# A minibinder on the strands of a lipocalin-like protein

The surface covered by this binder is a stretch of β-strands on a lipocalin-like protein from Actinomycetes. It is lined with valines, alanines and tryptophans, with acidic residues and arginines among them.

Target: MAEEHPPAAQAAEDPLLNAAPSPAPLVGTWAATGEVLGEDGGVVGAVTGTDAYRWLGPTVVHEVDVVVGGRRTQALEVVEPYDAARGAFPTRAYDDAGGVDVSTAAVDADGVWTFRARGARATLEVAPDGATMRALWVRETPAGDVPWMRLRWTRTG

Starting minibinder, 85 residues: MPFRFYLIVFDTHKFLKKFGLADDEAVWAILKDIFIGGDTNQLRGKKDEFYEKAKADPSISDKAVELGLKVFDDLVEAMEEYAAQ

Co-folded model of the target and the binder:
């Protein structure tokens, strides 16, 4: 089993290791709440459940178990190691109905995450104390961005 | 991010609104029940189940049943397109 991180003892003089972004702030278990929004911005579905991120060597595995609009969904998402050429962590999610979603996750120097998928984008912020995070997903349309879902998490482990 | 189920909620509302059924909670509930956890390859075969459940509900008018069948077709097509990406 791969270790959580590369040997840190070599990092003191290596600017690439000092600058490398990390998914560590997401790691742990979270209680999730949120809303799915309709085209007019009204709430059309509730989200409740859990999200868990754990290390698998240099990879993070994200387990999803939520109820969305009264329907339970489970999924497994792999957050692959940082791809410096893309400036992002490639991600791939597999749901309990055989669906596959490909996206990227990037984080800036201020710790603000941007998730990008086909036709959708989110910003996500982890609070400074690491106890909560929140995200707003939008659908990208030719007429502009349409808010799609608002999500909030509280760390449980 | 596993978007399929969030898309089901978004698209169901979108298609209900298209046919003037956005406020019909009974039709909405039947559609969500049928699409819960469903294998995309089997959704098309559940149209008769929608019809029977909708006809059995006295709060759903005959016109709403007719329009709900069109919502069902649109939603199945959207889920099939999502599964094919």
């Amino acid at each position: 089993m791969a270790e959580e991180h590369p040997p840190a003892a070599q990092a003191a003089e290596d600017p690439l290791l000092n600058a490398a972004p990390s998914p560590a702030p997401l790691v742990g278990t979270w209680a999730a709440t949120g809303e799915v929004l309709g085209e007019d911005g009204g709430v059309v579905g509730a989200v409740t459940g859990t999200d868990a991120y754990r290390w698998l060597g240099p990879t993070v595995v994200h387990e999803v178990d939520v109820v969305v609009g009264g329907r339970r969904t489970q999924a497994l998402e792999v957050v692959e190691p940082y791809d410096a050429a893309r400036g992002a962590f490639p991600t791939r999610a597999y749901d309990d109905a055989g669906g596959v979603d490909v996206s990227t996750a990037a984080v800036d120097a201020d710790g603000v995450w941007t998730f990008r998928a086909r036709g959708a984008r989110a910003t996500l912020e982890v609070a400074p104390d690491g106890a909560t995070m929140r995200a707003l997903w939008v659908r990208e349309t030719p007429a502009g961005d349409v808010p799609w879902m608002r999500l909030r998490w509280t760390r449980t482990g | 991010m596993p978007f399929r189920f969030y898309l089901i909620v978004f698209d169901t509302h979108k298609f209900l609104k298209k046919f003037g059924l956005a406020d019909d909670e009974a039709v909405w509930a039947i559609l969500k029940d049928i699409f819960i956890g469903g294998d995309t390859n089997q959704l098309r075969g559940k149209k008769d189940e929608f019809y029977e459940k909708a006809k059995a509900d006295p709060s759903i008018s005959d016109k709403a049943v007719e329009l709900g069948l069109k919502v069902f077709d649109d939603l199945v097509e959207a889920m099939e397109e999502y599964a094919a990406q």

All structures and binding effects described here were computed, not measured.

In the starting model, the binder made most of its contacts through its N-terminal loop and first helix. Each trial added mutations to the template, the best design up to that point, and was judged against it. Mutations always refer to the binder.

## Trial 1: M1K/F10I

Applied to the starting template, M1K/F10I strongly disfavored predicted binding. Binder M1 had rested against target W137, and F10 against target L37, G38, E39 and W148. The variant could not be placed reliably, so the cost of the new charge and that of the lost ring remained unresolved.

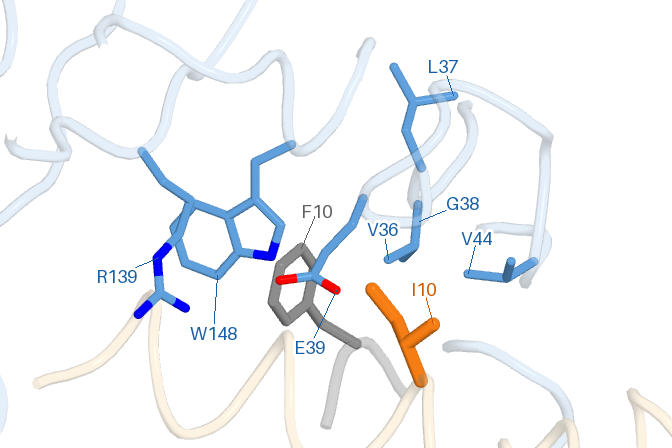
F10I laid onto the earlier pose near target L37, E39 and W148, with the old side chain gray, the new one orange and target residues blue. Only one of the repeated predictions is pictured each time, with dashes for its possible hydrogen bonds; the text counts only contacts that most of the models share.

## Trial 2: Y6F/K14M

With Y6F/K14M, modelled association was far weaker than the template's. Binder Y6 had sat among target V47, V68, W148 and M149, with K14 against target E39. The mutations removed a hydroxyl and a charge from helix 1, but no dependable pose emerged to show which mattered.

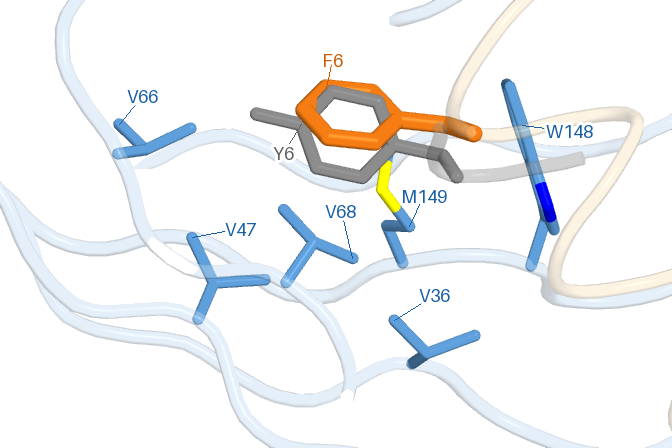
Y6F among target V47, V68, W148 and M149.

## Trial 3: R4Y/Y6M

R4Y/Y6M hurt computed binding badly. Binder R4 had only grazed target D95, A97 and D101, whereas Y6 was well packed. Losing that ring is a plausible cause, though the paired mutations and an uncertain pose left this unproven.

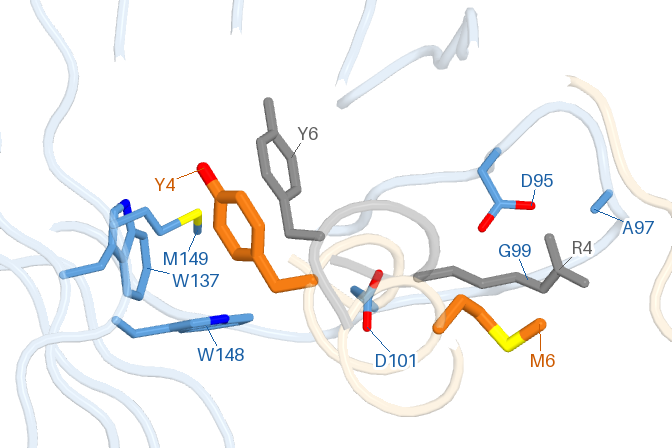
R4Y/Y6M laid onto the earlier pose near target D95, D101, W148 and M149.

## Trial 4: I8Q/H13N

The I8Q/H13N variant was predicted to associate much less readily than the template. In helix 1, I8 had made no consistent contact, while H13 had leaned on target V44. Again the binder's placement was uncertain, so contacts offered no explanation.

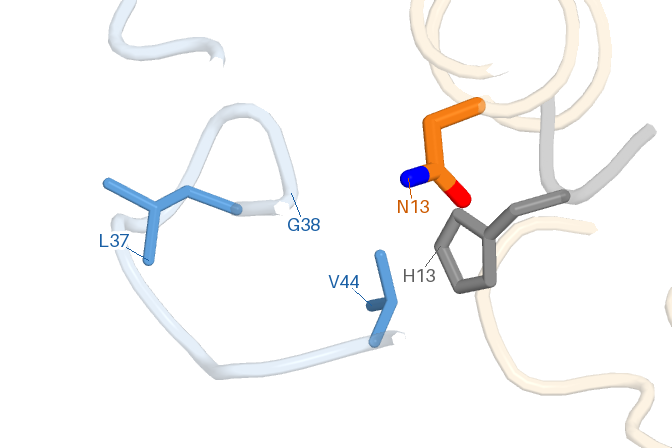
H13N beside target L37, G38 and V44.

## Trial 5: F3L

The predicted effect of F3L was a large improvement, and it became the template. Leucine kept this loop position's backbone hydrogen bond to target D101 and its packing against W137 and W148, but gave up packing on D101, A117 and M149. Binder T40 also met target G98. The smaller side chain may simply have fitted better beside the tryptophans.

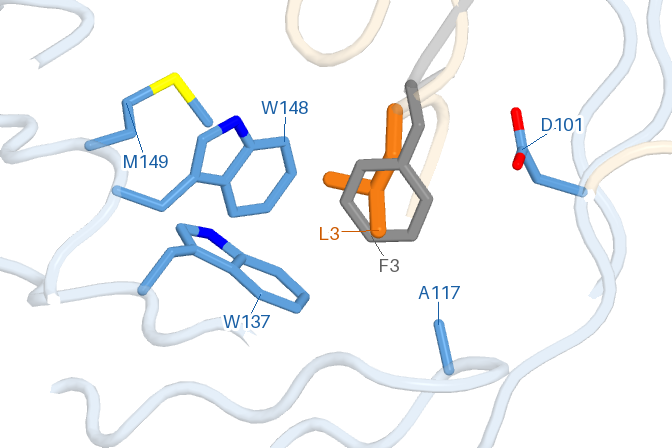
F3L with target D101, W137 and W148.

## Trial 6: F10A/W28F

On the new template, F10A/W28F disfavored predicted binding and was dropped. Binder F10 had spanned target L37 to E39, R139 and W148, whereas alanine reached only V36 and W148. In helix 2, residue 28 moved from target V44 to R71. The pose shifted, parting binder P2 from target A93 and binder L3 from target W148, which may explain the loss.

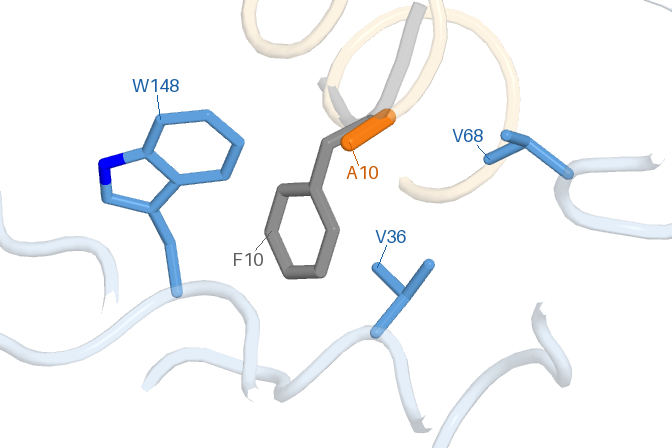
F10A near target V36, V68 and W148, with the old binder laid onto the new pose.

## Trial 7: F5A/G38T

For F5A/G38T, modelled association was favored over the template, and both mutations were kept. Alanine in helix 1 still touched target V68 and T73 but no longer A75 or D95, while loop residue 38 remained marginal to the interface. Binder Y6 gained a backbone hydrogen bond to target W148 and M1 reached target L151, although R4 lost a salt bridge to target D95. Removing the ring perhaps let the helix settle better.

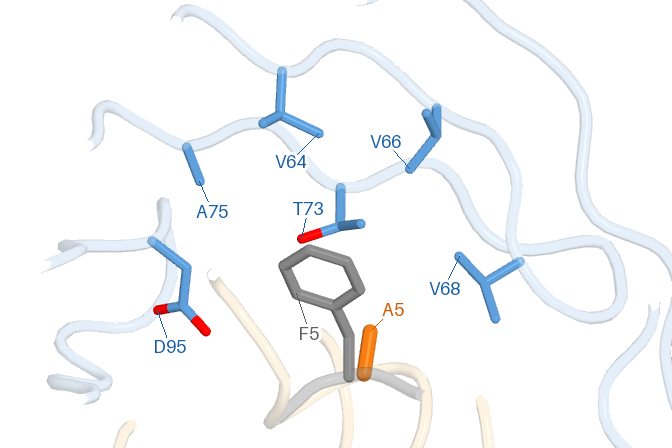
F5A facing target V68, T73, A75 and D95.

## Trial 8: W28F/D39P

W28F/D39P helped computed binding and was carried forward. Binder residue 28 loosened its contact with target V44, while the new loop proline packed against target A97, which aspartate had only brushed. Binder R4 gained a backbone hydrogen bond to target D101. Proline may have stiffened the loop, but its share was not isolated.

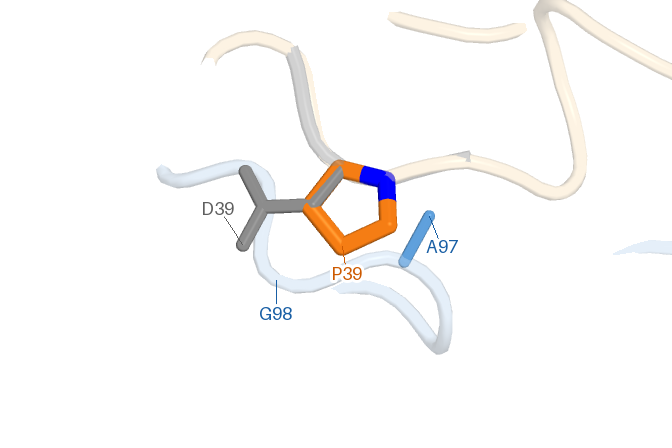
D39P next to target A97 and G98.

## Trial 9: F10A/K32V

The F10A/K32V variant was predicted to associate more readily and became the template. Alanine gave up the ring's broad packing, and valine in helix 2 lost lysine's hydrogen bond to the backbone of target G69. Binder V9 now touched that glycine, and Q85 hydrogen-bonded to target R118, but K17 lost a salt bridge to target D40. These contacts did not clearly explain the gain. F10A had fared differently in trial 6, with another partner and template.

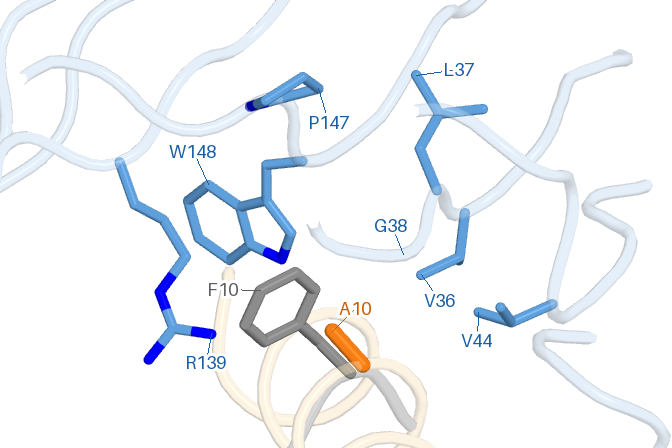
F10A near target V36, L37, R139 and W148.

## Trial 10: H13L

The effect of H13L was a large reduction in predicted binding. Leucine kept the contact with target V44 and added V36, but the pose moved. Binder M1 lost its backbone hydrogen bond to target S103, P2 left target A93, and A5 left target V68. Extra hydrophobic packing along helix 1 seems to have come at the N-terminus's expense.

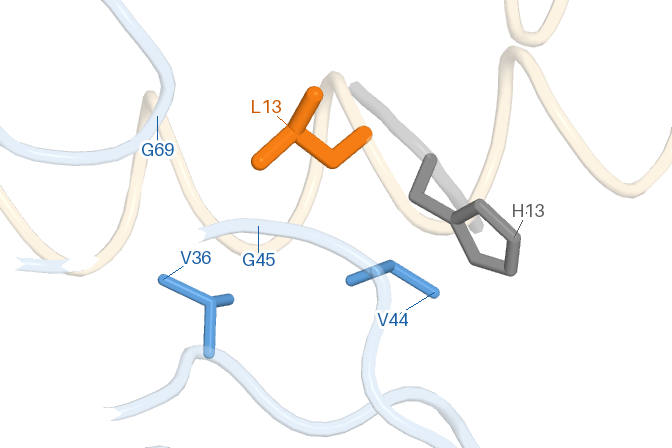
H13L beside target V36 and V44.

## Trial 11: Y6F/F28M

Y6F/F28M was neutral for modelled binding, so the template stayed. Phenylalanine reproduced tyrosine's packing and its backbone hydrogen bond to target W148, while methionine merely skimmed target V44. The hydroxyl appeared dispensable on this template.

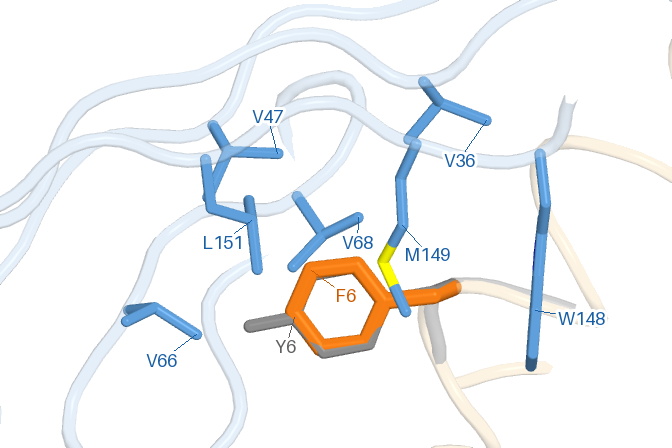
Y6F surrounded by target V47, V68, W148 and M149.

## Trial 12: P2N/A78K

With P2N/A78K, predicted association was on par with the template, which was retained. Asparagine kept proline's contacts with target V64 and A75 but not A93. The lysine in helix 4 approached the like-charged target R139 as binder K14 moved away, possibly trading one repulsion for another.

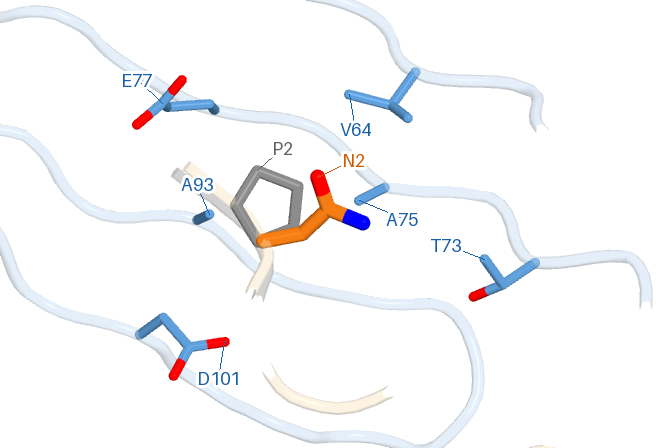
P2N near target V64, A75 and A93.

## Trial 13: L7E/K14H

L7E/K14H neither helped nor hurt computed binding and was not kept. Binder residue 7 exchanged packing on target W148 for a salt bridge to R139, and histidine removed lysine's charge from beside that arginine. The lost packing, along with binder Q85's lost hydrogen bond to target R118, may have offset the better electrostatics.

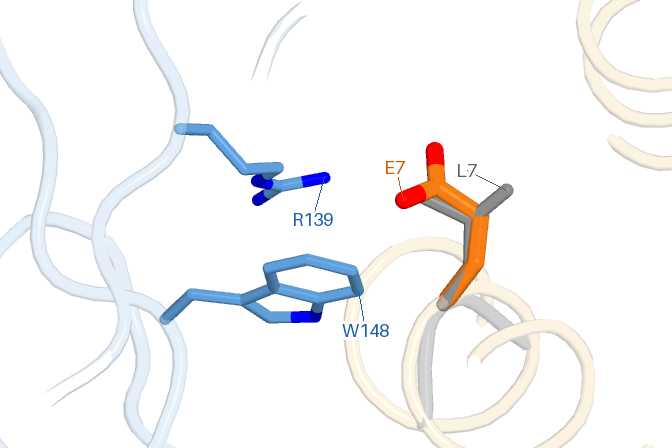
L7E with target R139 and W148.

## Trial 14: M1N/Y6L

The M1N/Y6L variant was expected to associate far less readily than the template. Asparagine lost methionine's packing on target W137 and its backbone hydrogen bonds to E77 and S103. Leucine lost tyrosine's contact with target V47 and its backbone bond to W148. Binder L3's bond to target D101 went too, suggesting that one or both original side chains held the main chain in register.

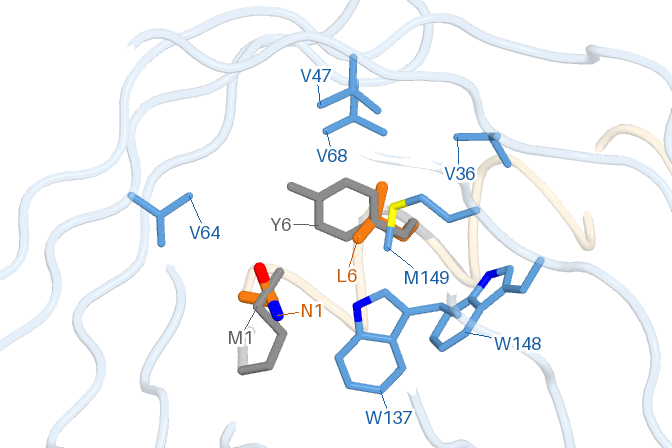
M1N/Y6L among target V47, V68, W137 and W148.

## Trial 15: L7V

The predicted effect of L7V was neutral, leaving the template unchanged. Valine still lay against target W148, so a shorter hydrophobic side chain apparently sufficed.

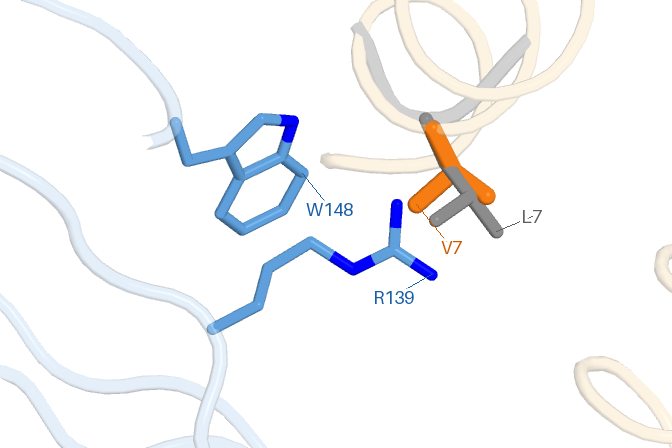
L7V beside target R139 and W148.

## Trial 16: P2I/V9L

P2I/V9L strongly disfavored modelled binding. Isoleucine left target V64 and met the acidic D95 and D101, poor partners for a hydrocarbon. Leucine kept valine's contacts and added target G45, while binder Q85 lost its bond to target R118. Either larger side chain could have crowded the interface.

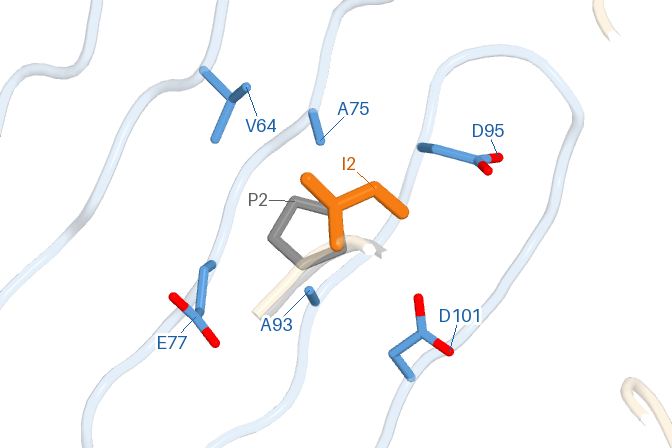
P2I near target V64, A75, D95 and D101.

## Trial 17: P2L/D11A

For P2L/D11A, predicted association was heavily disfavored relative to the template. Leucine touched target T73 in place of A93, and alanine removed helix 1's salt bridge to target R139. Binder M1 lost its bond to target S103, and A5 lifted off target V68 and T73. Added bulk, the missing salt bridge or both could have been responsible.

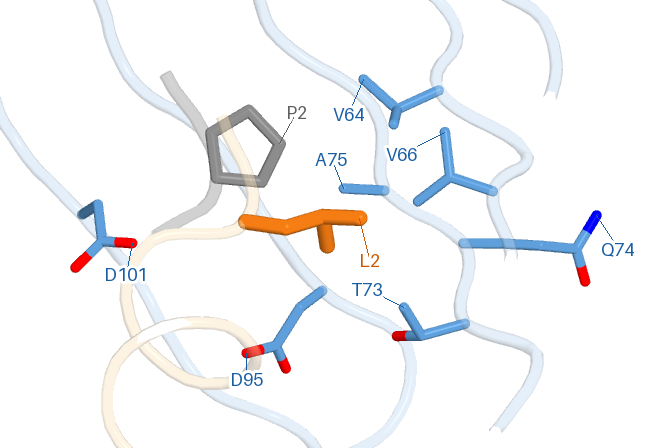
P2L near target V64, T73 and A75.

## F3L/F5A/F10A/W28F/K32V/G38T/D39P

The best design was the template from trial 9. It was predicted to bind far better than the start, with a confidently modelled interface.

Final sequence: MPLRAYLIVADTHKFLKKFGLADDEAVFAILVDIFIGTPTNQLRGKKDEFYEKAKADPSISDKAVELGLKVFDDLVEAMEEYAAQ

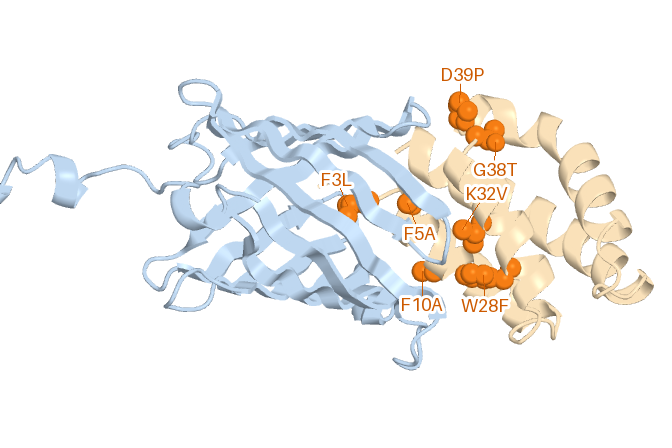
The final complex, with the target pale blue, the binder pale orange and side chains that differ from the start as orange spheres.

## What this target wants

The predictions favored a binder anchored by its N-terminus, with backbone hydrogen bonds from M1 to target E77 and S103, from L3 to target D101, and from Y6 to target W148. The preferred binder side chains were methionine at 1, compact proline or asparagine at 2, leucine over phenylalanine at 3, an aromatic ring at 6 and histidine at 13. Alanines at 5 and 10 and proline at 39 belonged to favored pairs, and position 7 was tolerant. The best model also set binder V9 against target V36 and V68, and paired binder D11, D33 and Q85 with target R139, R71 and R118 respectively.

The predictions argued against leucine at binder position 13 and, from paired mutations only, against polar residues at 1, bulky branched ones at 2 and nonaromatic ones at 6. Overall, they favored keeping the N-terminal backbone seated over adding hydrophobic bulk.